Scientist: The target is an archaeal polymerase beta nucleotidyltransferase domain-containing protein: MNDSNYLNEIKKDLKKLDEFWVVVYGSVLSNYYIPHKSDIDIAIITQKREKTSNILIWENTWGAFSESLDIKIFELLPLSIKIEVIGNYQVIFGNPLEISEYFYHYRAIWKDMVHRIESNRFKNIEEKITLLEQREK

The starting design is a 92-residue minibinder: PLSEEERVEIVREMLEEAFEEAVEEMRETLAEEYDVDKLMAIFDRFQLRVIRVVRRFRLSKEVADQLFVEFAERLYDEMLDLVDEYYAVGGQ

Here is the predicted structure of the unmutated complex.
Amino acid sequence: MNDSNYLNEIKKDLKKLDEFWVVVYGSVLSNYYIPHKSDIDIAIITQKREKTSNILIWENTWGAFSESLDIKIFELLPLSIKIEVIGNYQVIFGNPLEISEYFYHYRAIWKDMVHRIESNRFKNIEEKITLLEQREK
Amino acid sequence: PLSEEERVEIVREMLEEAFEEAVEEMRETLAEEYDVDKLMAIFDRFQLRVIRVVRRFRLSKEVADQLFVEFAERLYDEMLDLVDEYYAVGGQ
């Protein structure tokens, strides 16, 4: 669902968050979205490392918005949910190119690391030793 | 002579110290820049240190393999958390 009129309604509802980068993700962007039955998944992107700061920002959203808006802080999301957001989102507030670059850099780092981790997981010491002996030849 | 259970307790303490040293080295690396080759080199050295410690204390193959996998998985998880902390949230 990418109707610009619907995005304008979401922007109105979320106006207090216009100082942040804000995206929608999840079912609202799918062909399976059911208006008034499905929550709208919202991610605030704070660009802050500190969990305490991010928790305070999240706590300030409590009770401020409709219960149909499921508001999360991107930086506090589990990795699997972060990947879901990065993979399919639509910008509500913020510069789309800057958000895209933030997400692309983040995704590239995580994808590279997961690949490196998986290629270096061993079920026992012998597998590690065998690999090291092959590389030293 | 110490039982294997007693040797495992000593080894675990040594591996916890090694783990903390590896984590600190990863933090120092990430504070300068994202360098996956340096991170994996730290991880490789840690795995070798685990192997040397478990062999030095003559732990059975089963116990040594369990400790190796356990501590390697813990360091993988911690490395992911550190990269997320330093670079996925805007970097330095």
């Amino acid at each position: 669902m990418n109707d610009s009129n619907y995005l304008n309604e979401i922007k109105k509802d979320l106006k207090k968050l216009d100082e942040f980068w804000v995206v929608v993700y999840g079912s609202v962007l799918s062909n399976y979205y059911i208006p008034h039955k499905s929550d709208i998944d919202i991610a605030i992107i704070t660009q802050k490392r500190e969990k305490t700061s991010n928790i305070l920002i999240w706590e300030n959203t409590w009770g401020a918005f409709s219960e149909s808006l499921d508001i999360k802080i991107f930086e506090l999301l589990p990795l699997s949910i972060k990947i879901e957001v990065i993979g399919n989102y639509q910008v509500i507030f913020g510069n789309p190119l800057e958000i895209s670059e933030y997400f692309y850099h983040y995704r590239a780092i995580w994808k590279d690391m997961v690949h490196r981790i998986e290629s270096n997981r061993f079920k026992n010491i012998e597998e590690k030793i065998t690999l090291l002996e092959q590389r030293e030849k | 002579p110490l039982s294997e259970e007693e040797r495992v307790e000593i080894v675990r303490e040594m591996l916890e110290e090694a783990f903390e040293e590896a984590v600190e080295e990863m933090r120092e690396t990430l504070a300068e820049e994202y360098d996956v080759d340096k991170l994996m080199a730290i991880f490789d050295r840690f795995q070798l240190r685990v192997i040397r410690v478990v062999r030095r204390f003559r732990l059975s193959k089963e116990v040594a393999d369990q400790l190796f996998v356990e501590f390697a998985e813990r360091l993988y998880d911690e490395m992911l958390d550190l990269v997320d902390e330093y670079y996925a949230v805007g970097g330095q």

Where do they meet?

Colleague: Mainly where the binder's second and third helices lie along target residues 105 to 132, which mix hydrophobic side chains (Ile109, Met113, Ile117, Ile125) with basic ones (Arg116, Arg121, Lys128). All structures here are computed, and the binding outcomes are predictions drawn from them, not measurements.

Scientist: Binder loop residue Tyr34 touches target Ile109 and Met113 and hydrogen-bonds to Asp112. Asp44, on helix 2, hydrogen-bonds to target Asn120 and salt-bridges Lys128. Would Tyr34→Asn/Asp44→Thr bind more weakly than the start, or more strongly?

Colleague: More weakly, by prediction, with no reliable bound arrangement. Losing either the ring or the charge could be responsible.

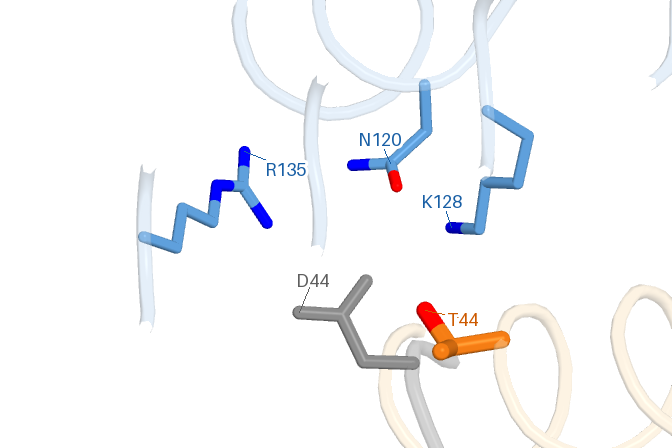
Asp44→Thr, with the old side chain gray, the new one orange, and target Asn120, Lys128 and Arg135 blue. In every panel, a dashed line is a polar contact in that particular model; the discussion ignores those that don't recur across predictions.

Scientist: Ile51, on binder helix 2, rests against target Ile125 and Lys128. Pick the word for Ile51→Met: stronger or weaker?

Colleague: Weaker is the prediction, and the binder's placement is uncertain. A longer, flexible chain may fit this spot poorly.

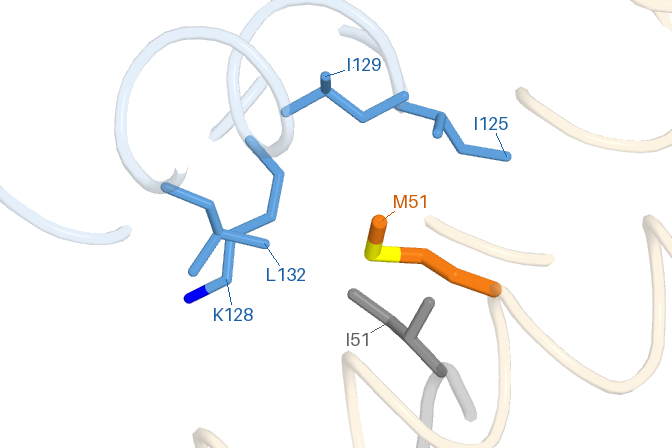
Ile51→Met beside target Ile125, Lys128, Ile129 and Leu132.

Scientist: Is it true that Ile51→Phe, at that same contact, binds more poorly than the start?

Colleague: Yes, it is predicted to be far poorer, with no convincing complex. I infer that there is little room for a rigid ring.

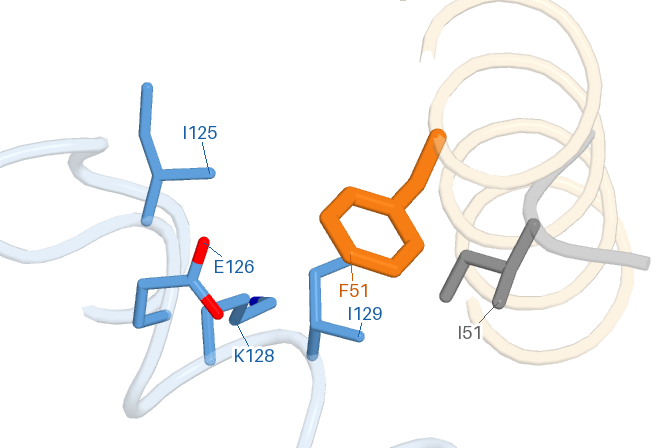
Ile51→Phe with target Ile125, Glu126, Lys128 and Ile129.

Scientist: How does Asp44→Tyr alone, replacing the partner of target Asn120 and Lys128, affect the bound state?

Colleague: It is predicted to be destabilised. No dependable structure emerges, but tyrosine cannot supply the salt bridge, which is a plausible cause.

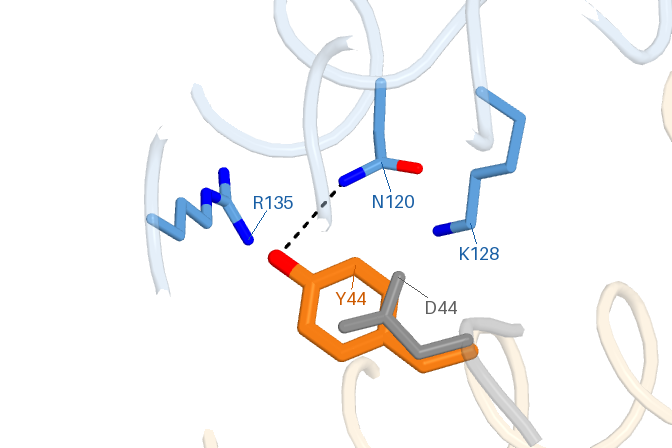
Asp44→Tyr near target Asn120, Lys128 and Arg135.

Scientist: Would Asp44→Met, replacing the same aspartate, weaken binding or strengthen it?

Colleague: The expectation is much weaker binding, again without a trustworthy placement. Methionine offers neither charge nor good hydrogen bonding, which this polar spot probably needs.

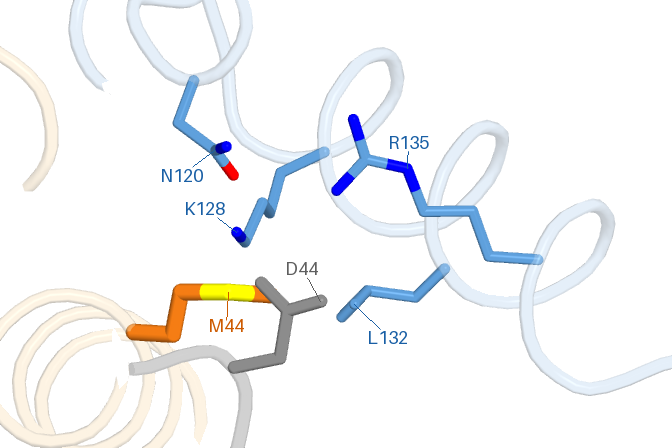
Asp44→Met with target Asn120, Lys128, Leu132 and Arg135.

Scientist: Binder Val36, on helix 2, touches target Arg116, while Ala72, on helix 3, has no steady partner. Stronger or weaker for Val36→Leu/Ala72→Gln?

Colleague: Stronger, as modelled, so this becomes the working design. Leu36 reaches target Asp112 and Met113 as well as Arg116, and Gln72 lies against target Arg121 and hydrogen-bonds to the Phe122 backbone. Binder Gln47 gains a hydrogen bond to target Asn120, although Tyr34 loses its own to Asp112. Both longer side chains may fill gaps, but their contributions cannot be separated.

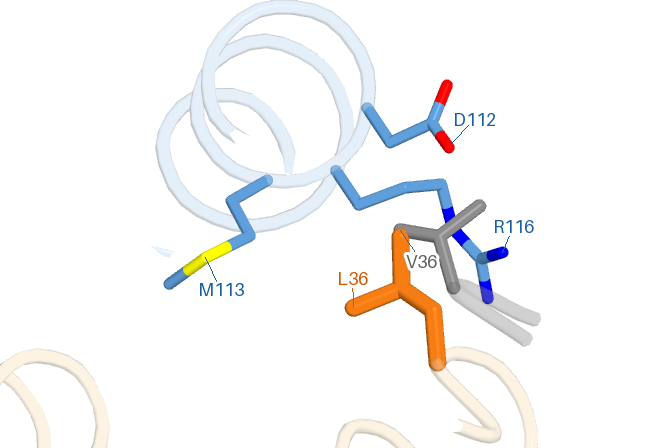
Val36→Leu beside target Asp112, Met113 and Arg116.

Scientist: Binder Met40, on helix 2, contacts target Arg116 and Ile117; Phe68, on helix 3, contacts target Phe122, Asn124 and Ile125. Does Met40→Val/Phe68→Ile bind more poorly than the working design?

Colleague: Yes, far more poorly in the prediction, with no settled pose. Both side chains shrink and branch near the backbone, so either could leave a packing gap.

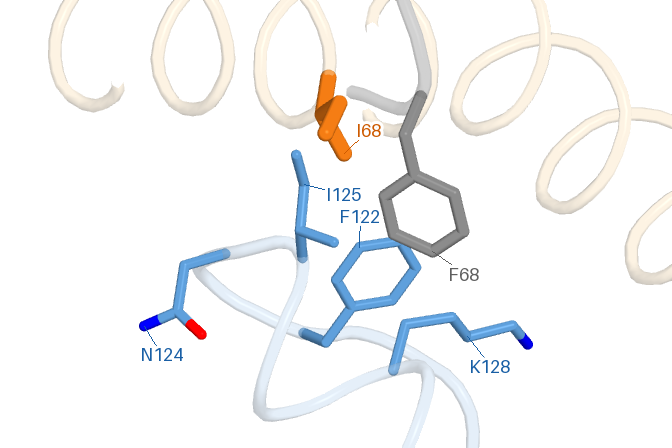
Phe68→Ile with target Phe122, Asn124, Ile125 and Lys128.

Scientist: Binder Leu48, on helix 2, now touches target Lys128, and Glu73, on helix 3, salt-bridges target Arg121. What does Leu48→Glu/Glu73→Tyr do to the complex?

Colleague: The modelled complex is destabilised. Glu48 only grazes target Lys128 and Leu132, Tyr73 leans on Arg121, and binder Gln47 loses its bond to Asn120. The new acid apparently gains no salt bridge to offset the lost interactions.

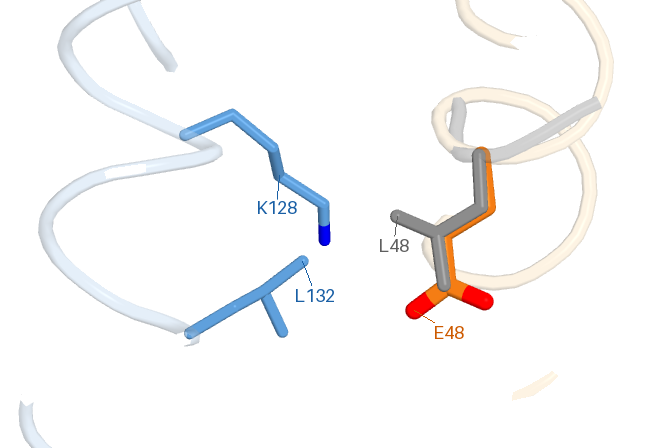
Leu48→Glu near target Lys128 and Leu132.

Scientist: Binder Leu36 meets target Asp112, Met113 and Arg116, and Met40 meets Arg116 and Ile117. Would Leu36→Ile/Met40→Leu be weaker or stronger?

Colleague: Probably neither; predicted binding is roughly equal, so the working design stays. Ile36 trades target Asp112 for Ile117, and Leu40 keeps methionine's partners. Similar hydrophobic bulk seems sufficient.

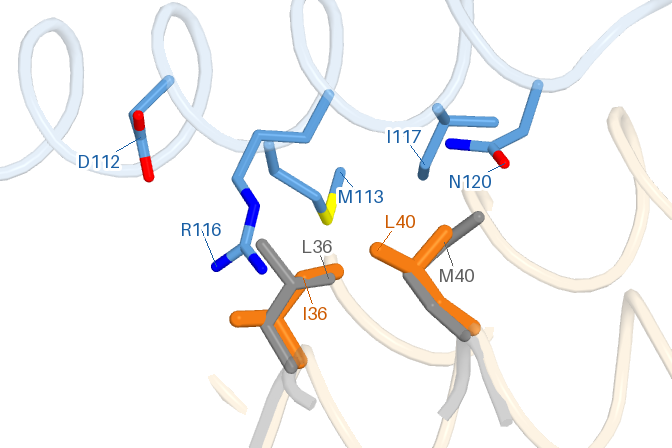
Leu36→Ile/Met40→Leu with target Asp112, Met113, Arg116, Ile117 and Asn120.

Scientist: Binder Tyr34 now just brushes target Ile109, Asp112 and Met113, while Glu73 pairs with target Arg121. Which word fits Tyr34→His/Glu73→Trp, stronger or weaker?

Colleague: Weaker, as computed. His34 finds no lasting contact, and Trp73 rests on Arg121 without the charge pairing. Binder Gln47 also loses its bond to target Asn120, and Leu48 its contact with Lys128. Either substitution might cause the decline.

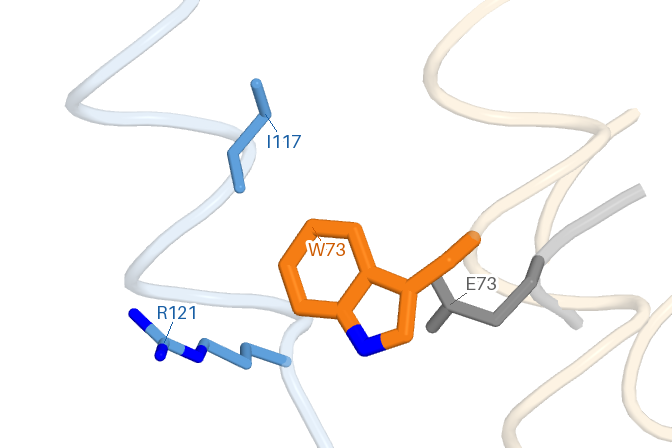
Glu73→Trp beside target Ile117 and Arg121.

Scientist: Back to binder Ile51, against target Ile125 and Lys128. Is Ile51→Val a poorer binder?

Colleague: No, predicted binding is comparable, and isoleucine stays. Valine keeps only the Ile125 contact. Together with the methionine and phenylalanine designs, that suggests a preference for compact, beta-branched side chains.

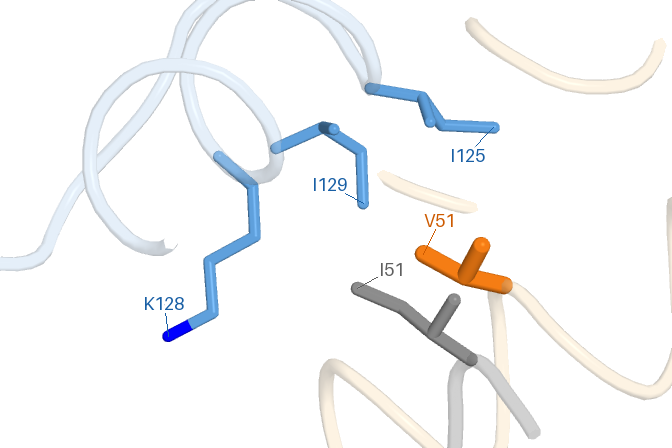
Ile51→Val with target Ile125, Lys128 and Ile129.

Scientist: Binder Asp44 salt-bridges target Lys128. Asp65, on helix 3, touches target Asn124 and hydrogen-bonds to the Ile125 backbone. How would you characterise the impact of Asp44→Trp/Asp65→Gln?

Colleague: Destabilising, the prediction says. Trp44 spreads over target Phe122, Lys128, Leu131 and Arg135, while Gln65 keeps the old contacts and adds a bond to the target Lys123 backbone. Extra contact apparently cannot replace the salt bridges lost at position 44 and between binder Asp84 and target Lys82, though Gln65 may share the blame.

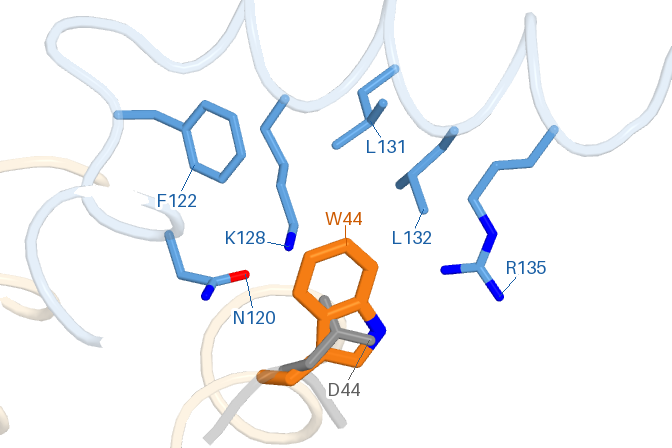
Asp44→Trp among target Asn120, Phe122, Lys128, Leu131, Leu132 and Arg135.

Scientist: Tyr87, near the end of binder helix 3, skims target His105 and Ile109. Would Tyr87→Phe bind more weakly or more strongly?

Colleague: Far more strongly, by prediction, and it becomes the working design. Phe87 nestles against target Leu79, Tyr106 and Ile109, and its backbone hydrogen-bonds to target Lys82, which loses its salt bridge to binder Asp84. Without a hydroxyl to strip of water, the ring can probably settle into this hydrophobic patch.

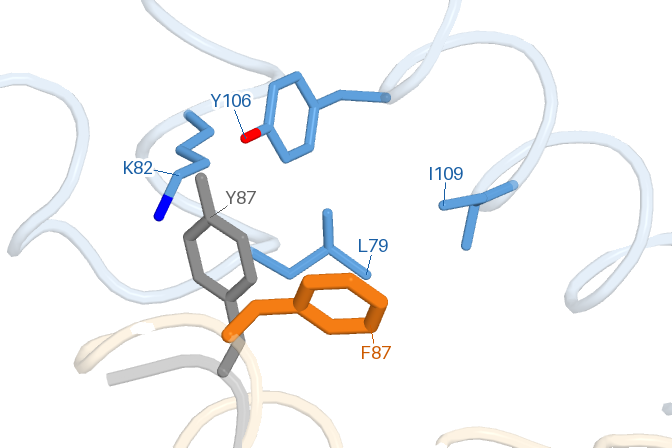
Tyr87→Phe, with the old binder laid onto the new pose, beside target Leu79, Lys82, Tyr106 and Ile109.

Scientist: Binder Phe43, on helix 2, hardly reaches target Asn120; Leu80, on helix 3, sits against target Met113 and Ile117. Stronger or weaker for Phe43→Val/Leu80→Arg?

Colleague: Stronger in the prediction, and both carry forward. Val43 only brushes Asn120, as Arg80 does Met113 and Ile117, so their own contacts don't explain it. Binder Asp44 and Tyr76 gain hydrogen bonds to target Asn120, perhaps because the helices seat differently.

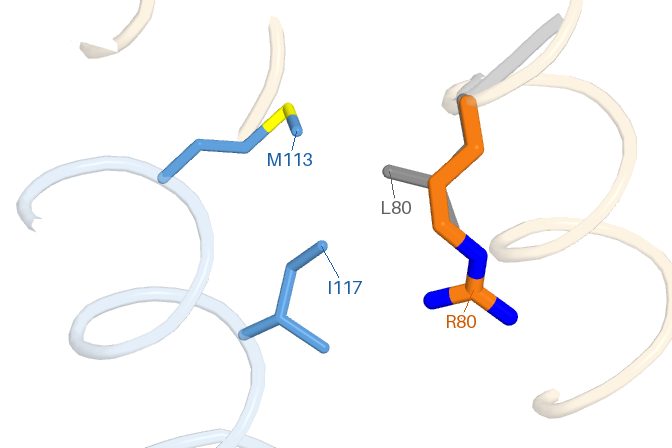
Leu80→Arg near target Met113 and Ile117.

Scientist: Binder Glu73 still salt-bridges target Arg121. Is it true that Glu73→Asn binds more poorly?

Colleague: No, computed binding is comparable, and glutamate stays. Asn73 hydrogen-bonds to Arg121, so a neutral polar partner seems adequate.

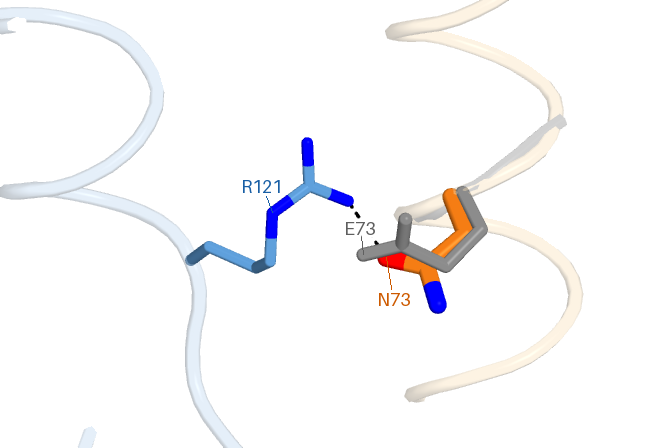
Glu73→Asn beside target Arg121.

Scientist: Asp37, on binder helix 2, salt-bridges target Arg116. How does Asp37→Gln affect the bound state?

Colleague: Its predicted stability is essentially unaltered, so aspartate stays. Gln37 scarcely meets Arg116, suggesting that this salt bridge adds little, perhaps because water competes for both charges.

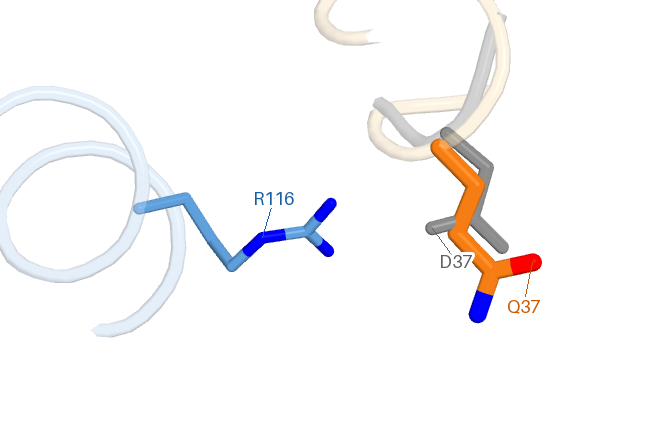
Asp37→Gln beside target Arg116.

Scientist: Which design comes out best overall?

Colleague: The one carrying Val36→Leu/Phe43→Val/Ala72→Gln/Leu80→Arg/Tyr87→Phe, predicted to bind far better than the start: PLSEEERVEIVREMLEEAFEEAVEEMRETLAEEYDLDKLMAIVDRFQLRVIRVVRRFRLSKEVADQLFVEFQERLYDEMRDLVDEYFAVGGQ

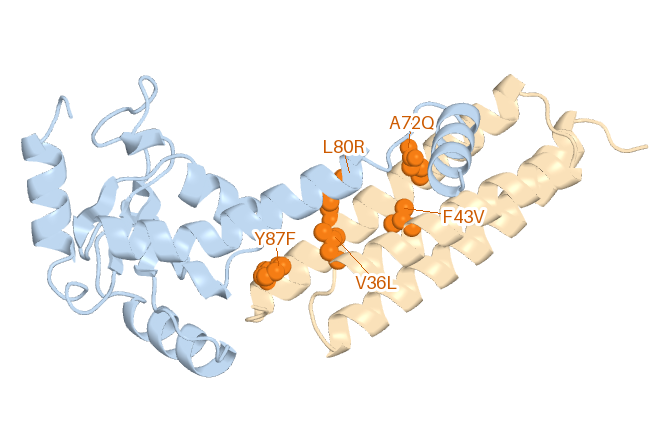
The whole final complex, target pale blue and binder pale orange, with side chains that differ from the start as orange spheres.

Scientist: So what does this target want from a binder?

Colleague: The predictions favor well-fitted hydrophobic contacts around a polar centre. Binder position 87 wants phenylalanine rather than tyrosine against target Leu79, Tyr106 and Ile109. Positions 36 and 40 suit leucine-sized hydrophobic side chains along target Met113, Arg116 and Ile117. Beside target Ile125, they favor isoleucine or valine at 51, with Phe68 retained.

At the centre, binder Asp44 and Gln47 engage target Asn120 and Lys128, Tyr76 bonds to Asn120, and Asp65 and Gln72 bond to the target backbone. Charge looks optional at 37 and 73, where a neutral amide serves about as well. Val43 with Arg80, like Leu36 with Gln72, is supported only as a pair.

The predictions argue against replacing Asp44 or putting methionine or phenylalanine at 51. More tentatively, since these come only in paired substitutions, they disfavor shrinking 40 and 68 together, replacing Tyr34 with smaller polar residues, and placing aromatic rings at 73.